Substitutions in a nanobody designed against a flavodoxin-like domain-containing protein

The target is a flavodoxin-like domain-containing protein from Pseudomonadota.

Target sequence: MKLAILVGTMTGTAQLCAQEIELALDGDGVQVETLMMDKLHPSVFARRERVYLICTSTYGQGDVPDNAKAFYQALCSERPGLGGVRYGVFGLGDRTYVETFNFGGKRFDDILSELGAERIGERYTHDASSGTLPEELAVEWARKWLEKVRERLSQPA

Starting nanobody (VHH), numbered sequentially along the chain: QVQLVETGGGLVQAGGSLRLSCAASGNISDIYSSGWFRQAPGKQRELVAAIFGDDFIYYADSVKGRFTISRDNTKGSVYLQMNSLKPEDTAVYYCAAYVLDDDGRLIRYWGRGTQVTVSS

All structures and binding effects described here come from computation rather than experiment.

(1) The first design makes the substitution S33N in CDR1 of the starting binder, where Ser33 hydrogen-bonds to target Gln15. It is predicted to bind more tightly. Asn33 only grazes Gln15, and binder Tyr32 loses its contacts with target Gln15, Met36 and Asp38. In exchange, binder Leu47 reaches target Glu20, and binder Phe56 meets target Thr13 and Leu16. The gain probably comes from this shift in packing, since the asparagine itself touches so little. The design becomes the current lead.

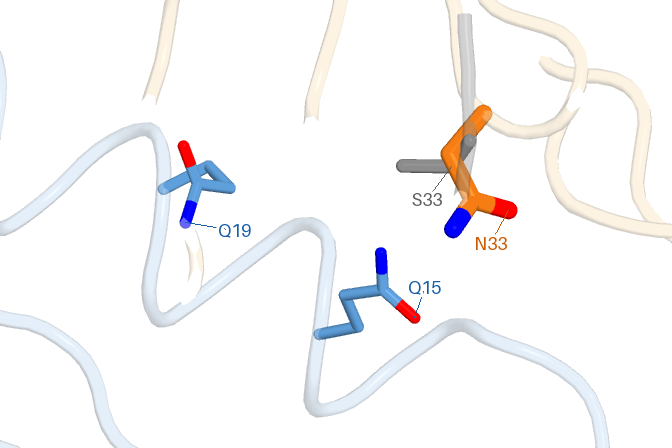
S33N beside target Gln15 and Gln19, with the old side chain in gray, the new one in orange and target residues in blue. The close-ups each come from a single predicted structure, whose polar contacts are dashed; the text counts only contacts that most of the models share.

(2) This design pairs Y58L in CDR2 with Y98F in CDR3. Binder Tyr58 lies against target Leu16 and Glu135 and hydrogen-bonds to the latter, while binder Tyr98 rests on target Gln19. Computed binding goes down sharply, and the pair is dropped. No reliable bound structure emerges. Both substitutions remove a hydroxyl and one also removes an aromatic ring, but this design alone cannot apportion the loss.

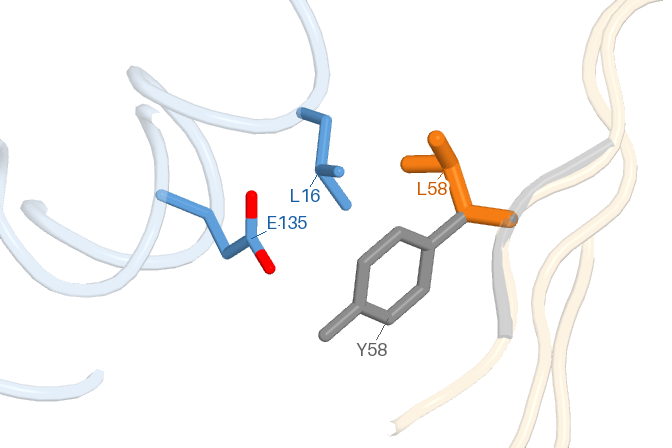
Y58L superimposed on the earlier design's pose, with target Leu16 and Glu135.

(3) F56Q and Y98H are introduced together. In the current lead, Phe56 of CDR2 covers target Thr11, Gly12, Thr13 and Leu16, and binder Tyr98 contacts target Gln19. The design underperforms in silico by a wide margin and is set aside. Its placement on the target is too uncertain to assign contacts. Smaller, more polar side chains may fail to replace the packing of the two large rings, although neither substitution is isolated.

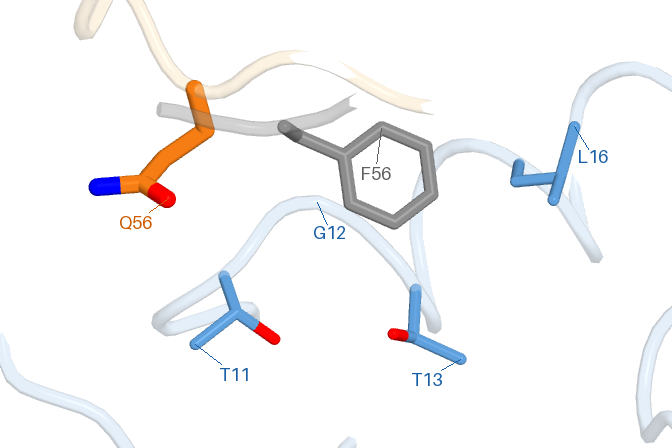
F56Q with target Thr11, Gly12, Thr13 and Leu16.

(4) L100Q replaces a CDR3 leucine that leans on target Met36. Computed binding is essentially unchanged, and the current lead keeps Leu100. The glutamine preserves the Met36 contact and adds a hydrogen bond to target Asp38, while framework Phe37 parts from target Leu23. These changes may offset each other, or the new bond may offer little over bonding to water.

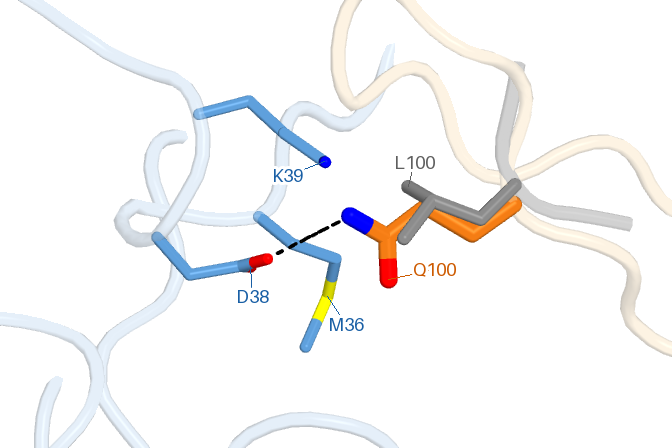
L100Q with target Met36, Asp38 and Lys39.

(5) D102V alters a CDR3 aspartate that only brushes target Lys39. The design is predicted to bind more weakly and is not retained. Val102 is just as marginally engaged, so direct contacts do not explain the result. Loss of a longer-range attraction between the carboxylate and the lysine is one possibility, and altered loop conformation is another.

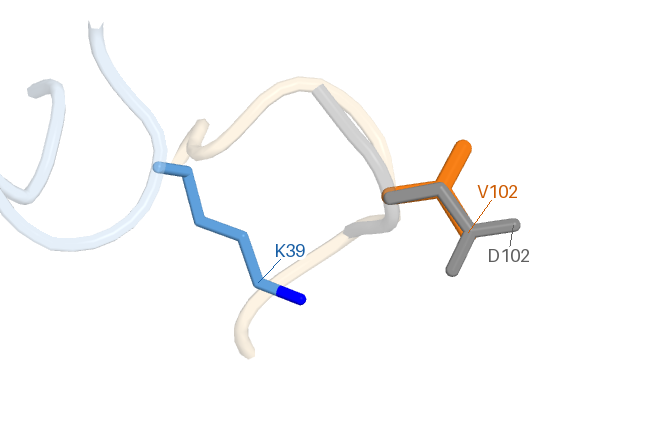
D102V with target Lys39.

(6) Y58L is now made alone, replacing the tyrosine that spans target Leu16 and Glu135 and hydrogen-bonds to the glutamate. The design is predicted to bind far more weakly, so Tyr58 stays. The complex cannot be modelled with confidence. Leucine is shorter and has no polar group to offer Glu135, which plausibly accounts for the drop. This substitution is sufficient for a loss like that of design 2, leaving the effect of Y98F unknown.

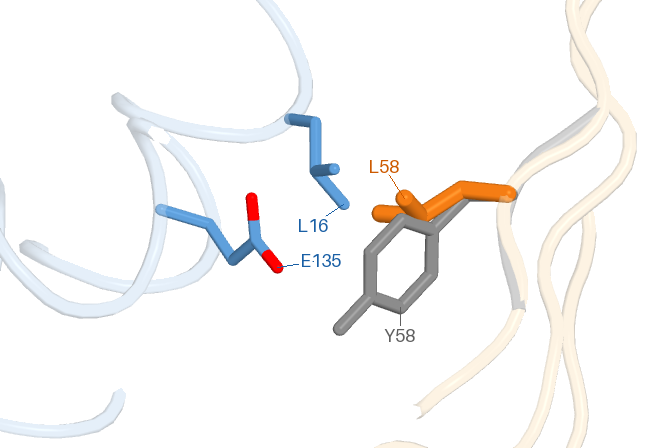
Y58L overlaid on the earlier design's pose, beside target Leu16 and Glu135.

(7) The next design combines F56Y and D102S. Binder Phe56 contacts target Leu16 and the loop from Thr11 to Thr13, whereas binder Asp102 lies at the edge of target Lys39. Computed binding goes down, and neither substitution is kept. Tyr56 retains Thr11 and Thr13, leaves Gly12 and Leu16, and hydrogen-bonds to target Glu135, which loses its bond to binder Tyr58. Ser102 remains peripheral. Binder Phe37, Ala50 and Tyr58 gain contacts with target Glu20, Leu16 and Leu133, respectively, while binder Leu106 loses target Met36. The new hydroxyl may draw the ring out of position, but the missing charge at 102 could also be responsible.

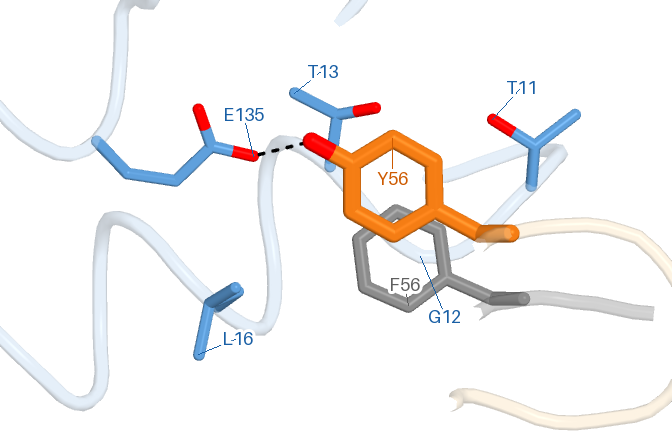
F56Y with target Thr11, Gly12, Thr13, Leu16 and Glu135.

(8) D102Y puts an aromatic ring in place of the aspartate that skims target Lys39. This design underperforms the current lead in silico and is discarded. Despite its size, Tyr102 also makes only glancing contact with Lys39, and the contacts again offer no explanation. Valine, serine and tyrosine all remove a negative charge, which is consistent with an electrostatic role for binder Asp102.

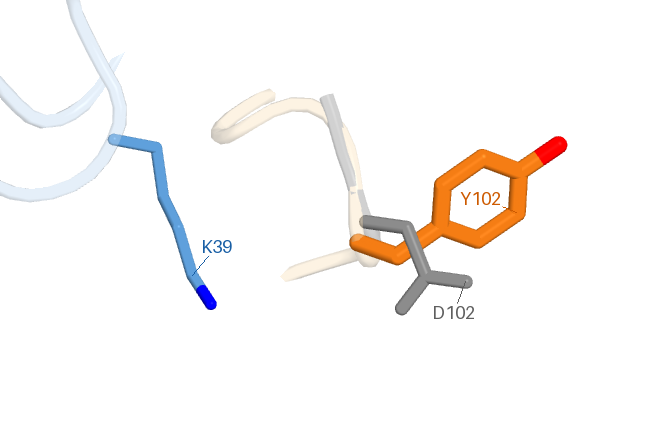
D102Y with target Lys39.

(9) R108T shortens a CDR3 arginine that hydrogen-bonds to both the backbone and side chain of target Gln19 and lies along target Leu23. Computed binding falls steeply, and Arg108 is retained. No dependable binding geometry is obtained. Threonine probably lacks the reach to serve both residues of this target helix, and it also gives up the positive charge.

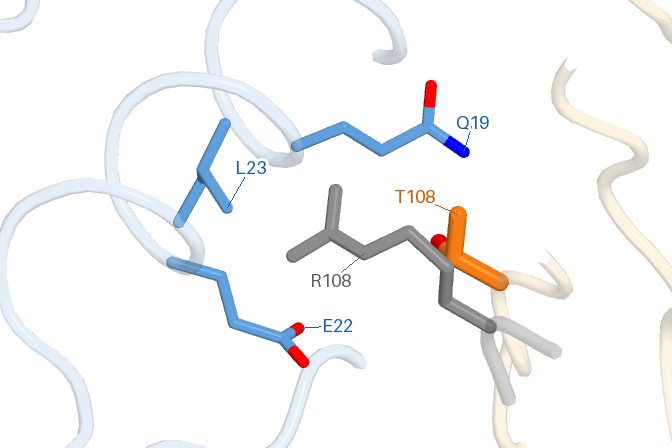
R108T with target Gln19, Glu22 and Leu23.

(10) L106S changes a CDR3 leucine that nestles among target Gln15, Gln19, Thr34 and Met36 and shares a main-chain hydrogen bond with Thr34. Weaker binding is predicted, and the current lead stands. Ser106 keeps its Thr34 interactions and hydrogen-bonds to both glutamines, but no longer packs against them or Met36. Binder Phe37, Ala50 and Tyr58 pick up target Glu20, Leu16 and Leu133, respectively. Filling this site with a nonpolar side chain appears to be worth more than the added polar bonds.

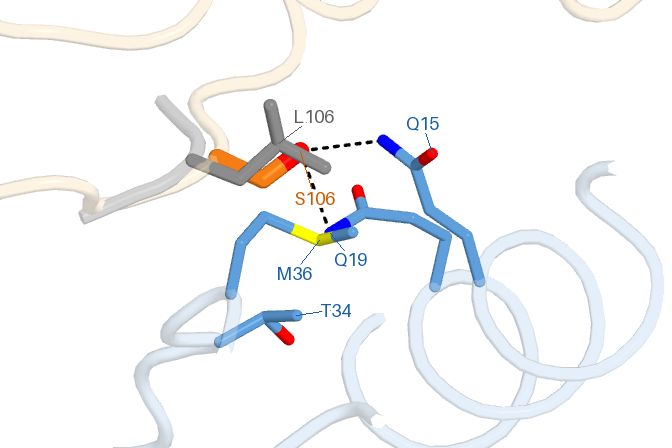
L106S with target Gln15, Gln19, Thr34 and Met36.

(11) R108S places serine at the binder position where arginine bonds to target Gln19 and contacts Leu23. The design strongly underperforms in silico and is not carried forward. As with threonine, the binder cannot be placed reliably. Together, the two substitutions suggest that a short hydroxyl side chain cannot stand in for the long aliphatic stem and guanidinium group of arginine.

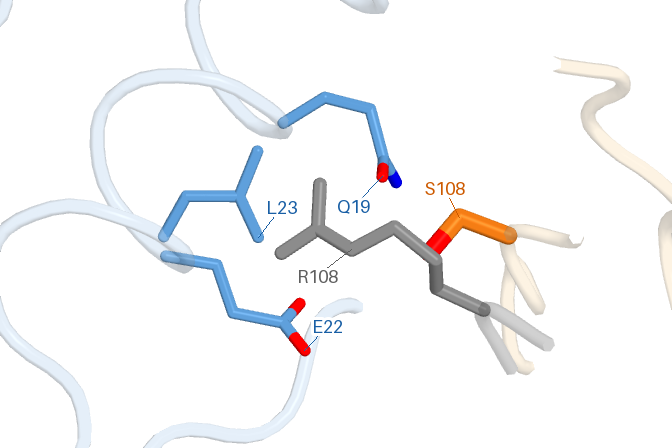
R108S with target Gln19, Glu22 and Leu23.

(12) Y32D in CDR1 is combined with G53K in CDR2. Neither Tyr32 nor Gly53 contacts the target consistently in the current lead. Computed binding goes up. Asp32 hydrogen-bonds to target Gln15, while Lys53 finds no stable partner. Binder Asn33 now bonds to target Gln19 as binder Arg108 releases it, framework Trp110 meets target Leu23, and binder Phe56 loses target Thr13. The CDR1 bonds to the two glutamines are a plausible source of the gain, but an indirect effect of Lys53 cannot be excluded. Both substitutions join S33N in the current lead.

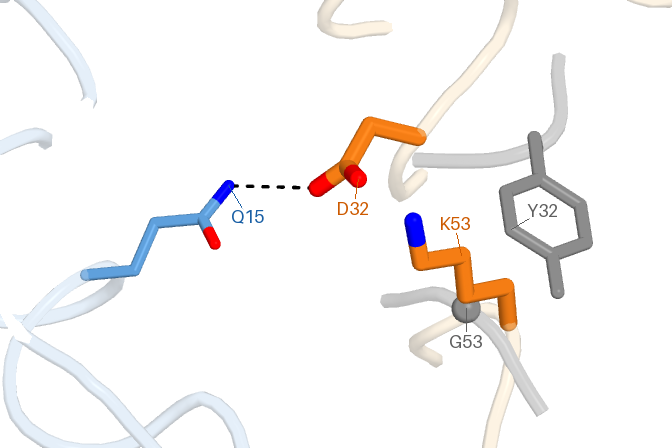
Y32D and G53K with target Gln15.

(13) Y58R replaces the CDR2 tyrosine, which at this stage lies against target Leu16, Leu133 and Glu135 without a hydrogen bond. The design is predicted to bind much more tightly. Arg58 preserves these contacts and forms a salt bridge with Glu135. Binder Phe56 regains target Thr13, although framework Asp61 comes close to the similarly charged target Glu136. Unlike leucine, arginine seems able both to span the nonpolar patch and to complement the acid beside it. This design becomes the current lead.

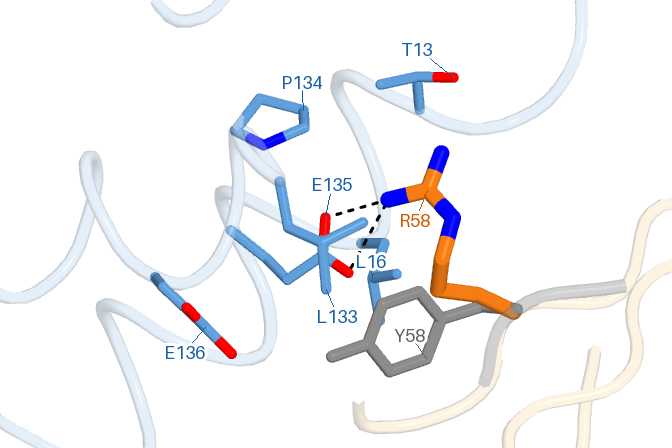
Y58R with target Thr13, Leu16, Leu133, Pro134, Glu135 and Glu136.

(14) Y98T removes the CDR3 ring that rests on target Gln19. Computed binding goes down substantially, and Tyr98 is kept. Thr98 still touches Gln19 and even hydrogen-bonds to it, but contacts shift elsewhere. Binder Phe37 and Arg108 engage target Glu20, the latter through a salt bridge, and binder Gln44 bonds to target Arg143. Meanwhile, binder Leu47, Phe52 and Arg58 lose target Glu20, Leu16 and Leu133, respectively. The bulk of tyrosine may hold the binder in an orientation that supports this packing.

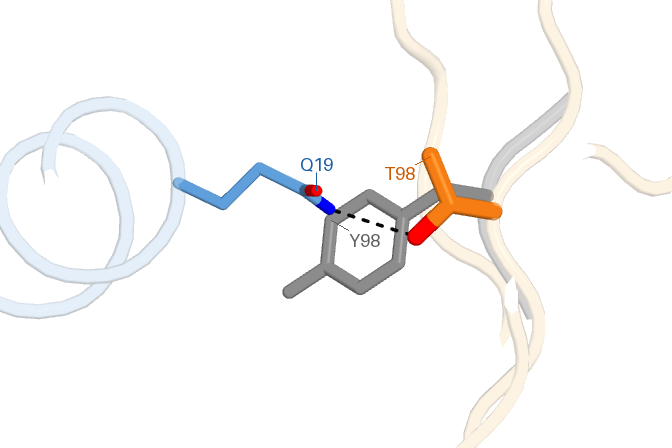
Y98T with target Gln19.

(15) R105K exchanges one basic residue for another in CDR3, where Arg105 lies against target Leu35. The design performs about as well as the current lead in silico and does not replace it. Lys105 keeps the Leu35 contact and forms a salt bridge with target Glu33. Arginine makes the same bridge in the starting design, so the two residues are probably near equivalents here.

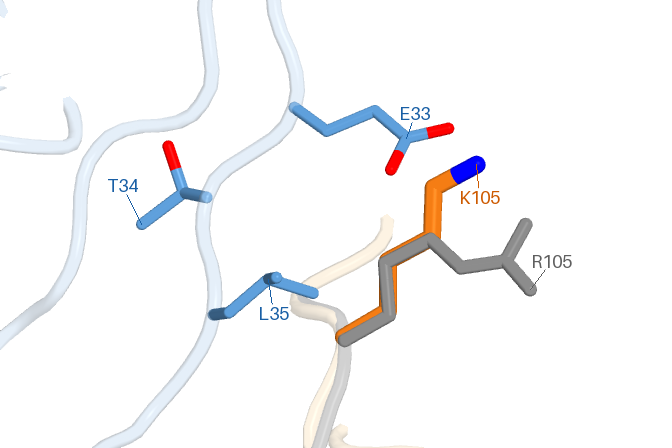
R105K with target Glu33, Thr34 and Leu35.

(16) F52Y is paired with G104D. Phe52 of CDR2 sits against target Gly12, Gln15 and Leu16, and Gly104 of CDR3 makes a main-chain hydrogen bond with target Met36. Much weaker binding is predicted, and both substitutions are rejected. There is no trustworthy model of the new contacts. The added hydroxyl may fit poorly against the helix, or the aspartate may disturb the backbone pairing or repel target Asp38. The two effects cannot be separated.

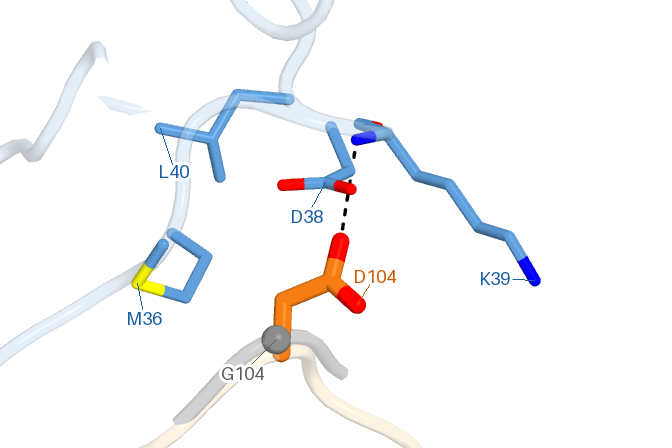
G104D with target Met36, Asp38, Lys39 and Leu40.

Design 13 is the best overall. It carries Y32D, S33N, G53K and Y58R, has a confidently modelled interface, and is predicted to bind far more tightly than the starting nanobody.

Final sequence: QVQLVETGGGLVQAGGSLRLSCAASGNISDIDNSGWFRQAPGKQRELVAAIFKDDFIRYADSVKGRFTISRDNTKGSVYLQMNSLKPEDTAVYYCAAYVLDDDGRLIRYWGRGTQVTVSS

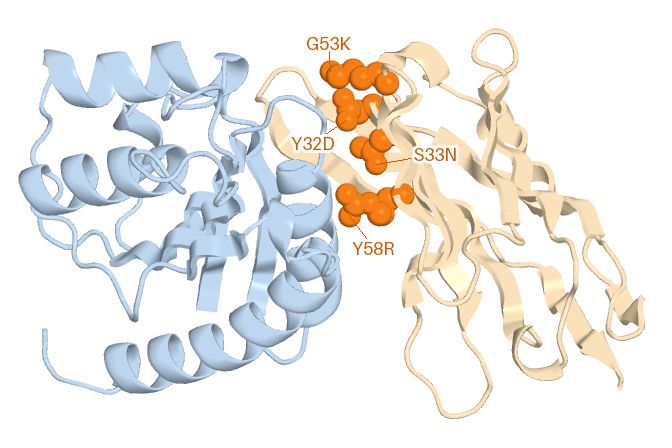
The final complex, with the target in pale blue, the binder in pale orange and side chains that differ from the start as orange spheres.

The predictions favor a binder that covers the target helix from Gln15 to Leu23 with large side chains. Binder Phe52 and Leu47 pack against target Leu16, binder Tyr98 against target Gln19, and binder Phe37 and Trp110 against target Leu23, while binder Phe56 covers the preceding target loop. Small polar residues at binder positions 32 and 33 supply hydrogen bonds to target Gln15 and Gln19, although the contribution of Asp32 is not separated from that of Lys53.

Long, basic side chains are favored where target leucines adjoin acids. Binder Arg58 bridges to target Glu135, and binder Arg108 touches target Leu23 and, in the final model, pairs with Glu22. Along the target strand, CDR3 is predicted to do best with a bulky nonpolar residue at 106, the backbone bonds of Gly104 and Leu106 intact, and aspartate nearby at 102. Glutamine at 100 and lysine at 105 are tolerated. The predictions disfavor shortening binder positions 58, 98, 106 or 108, neutralizing Asp102, and giving up close packing for additional hydrogen bonds.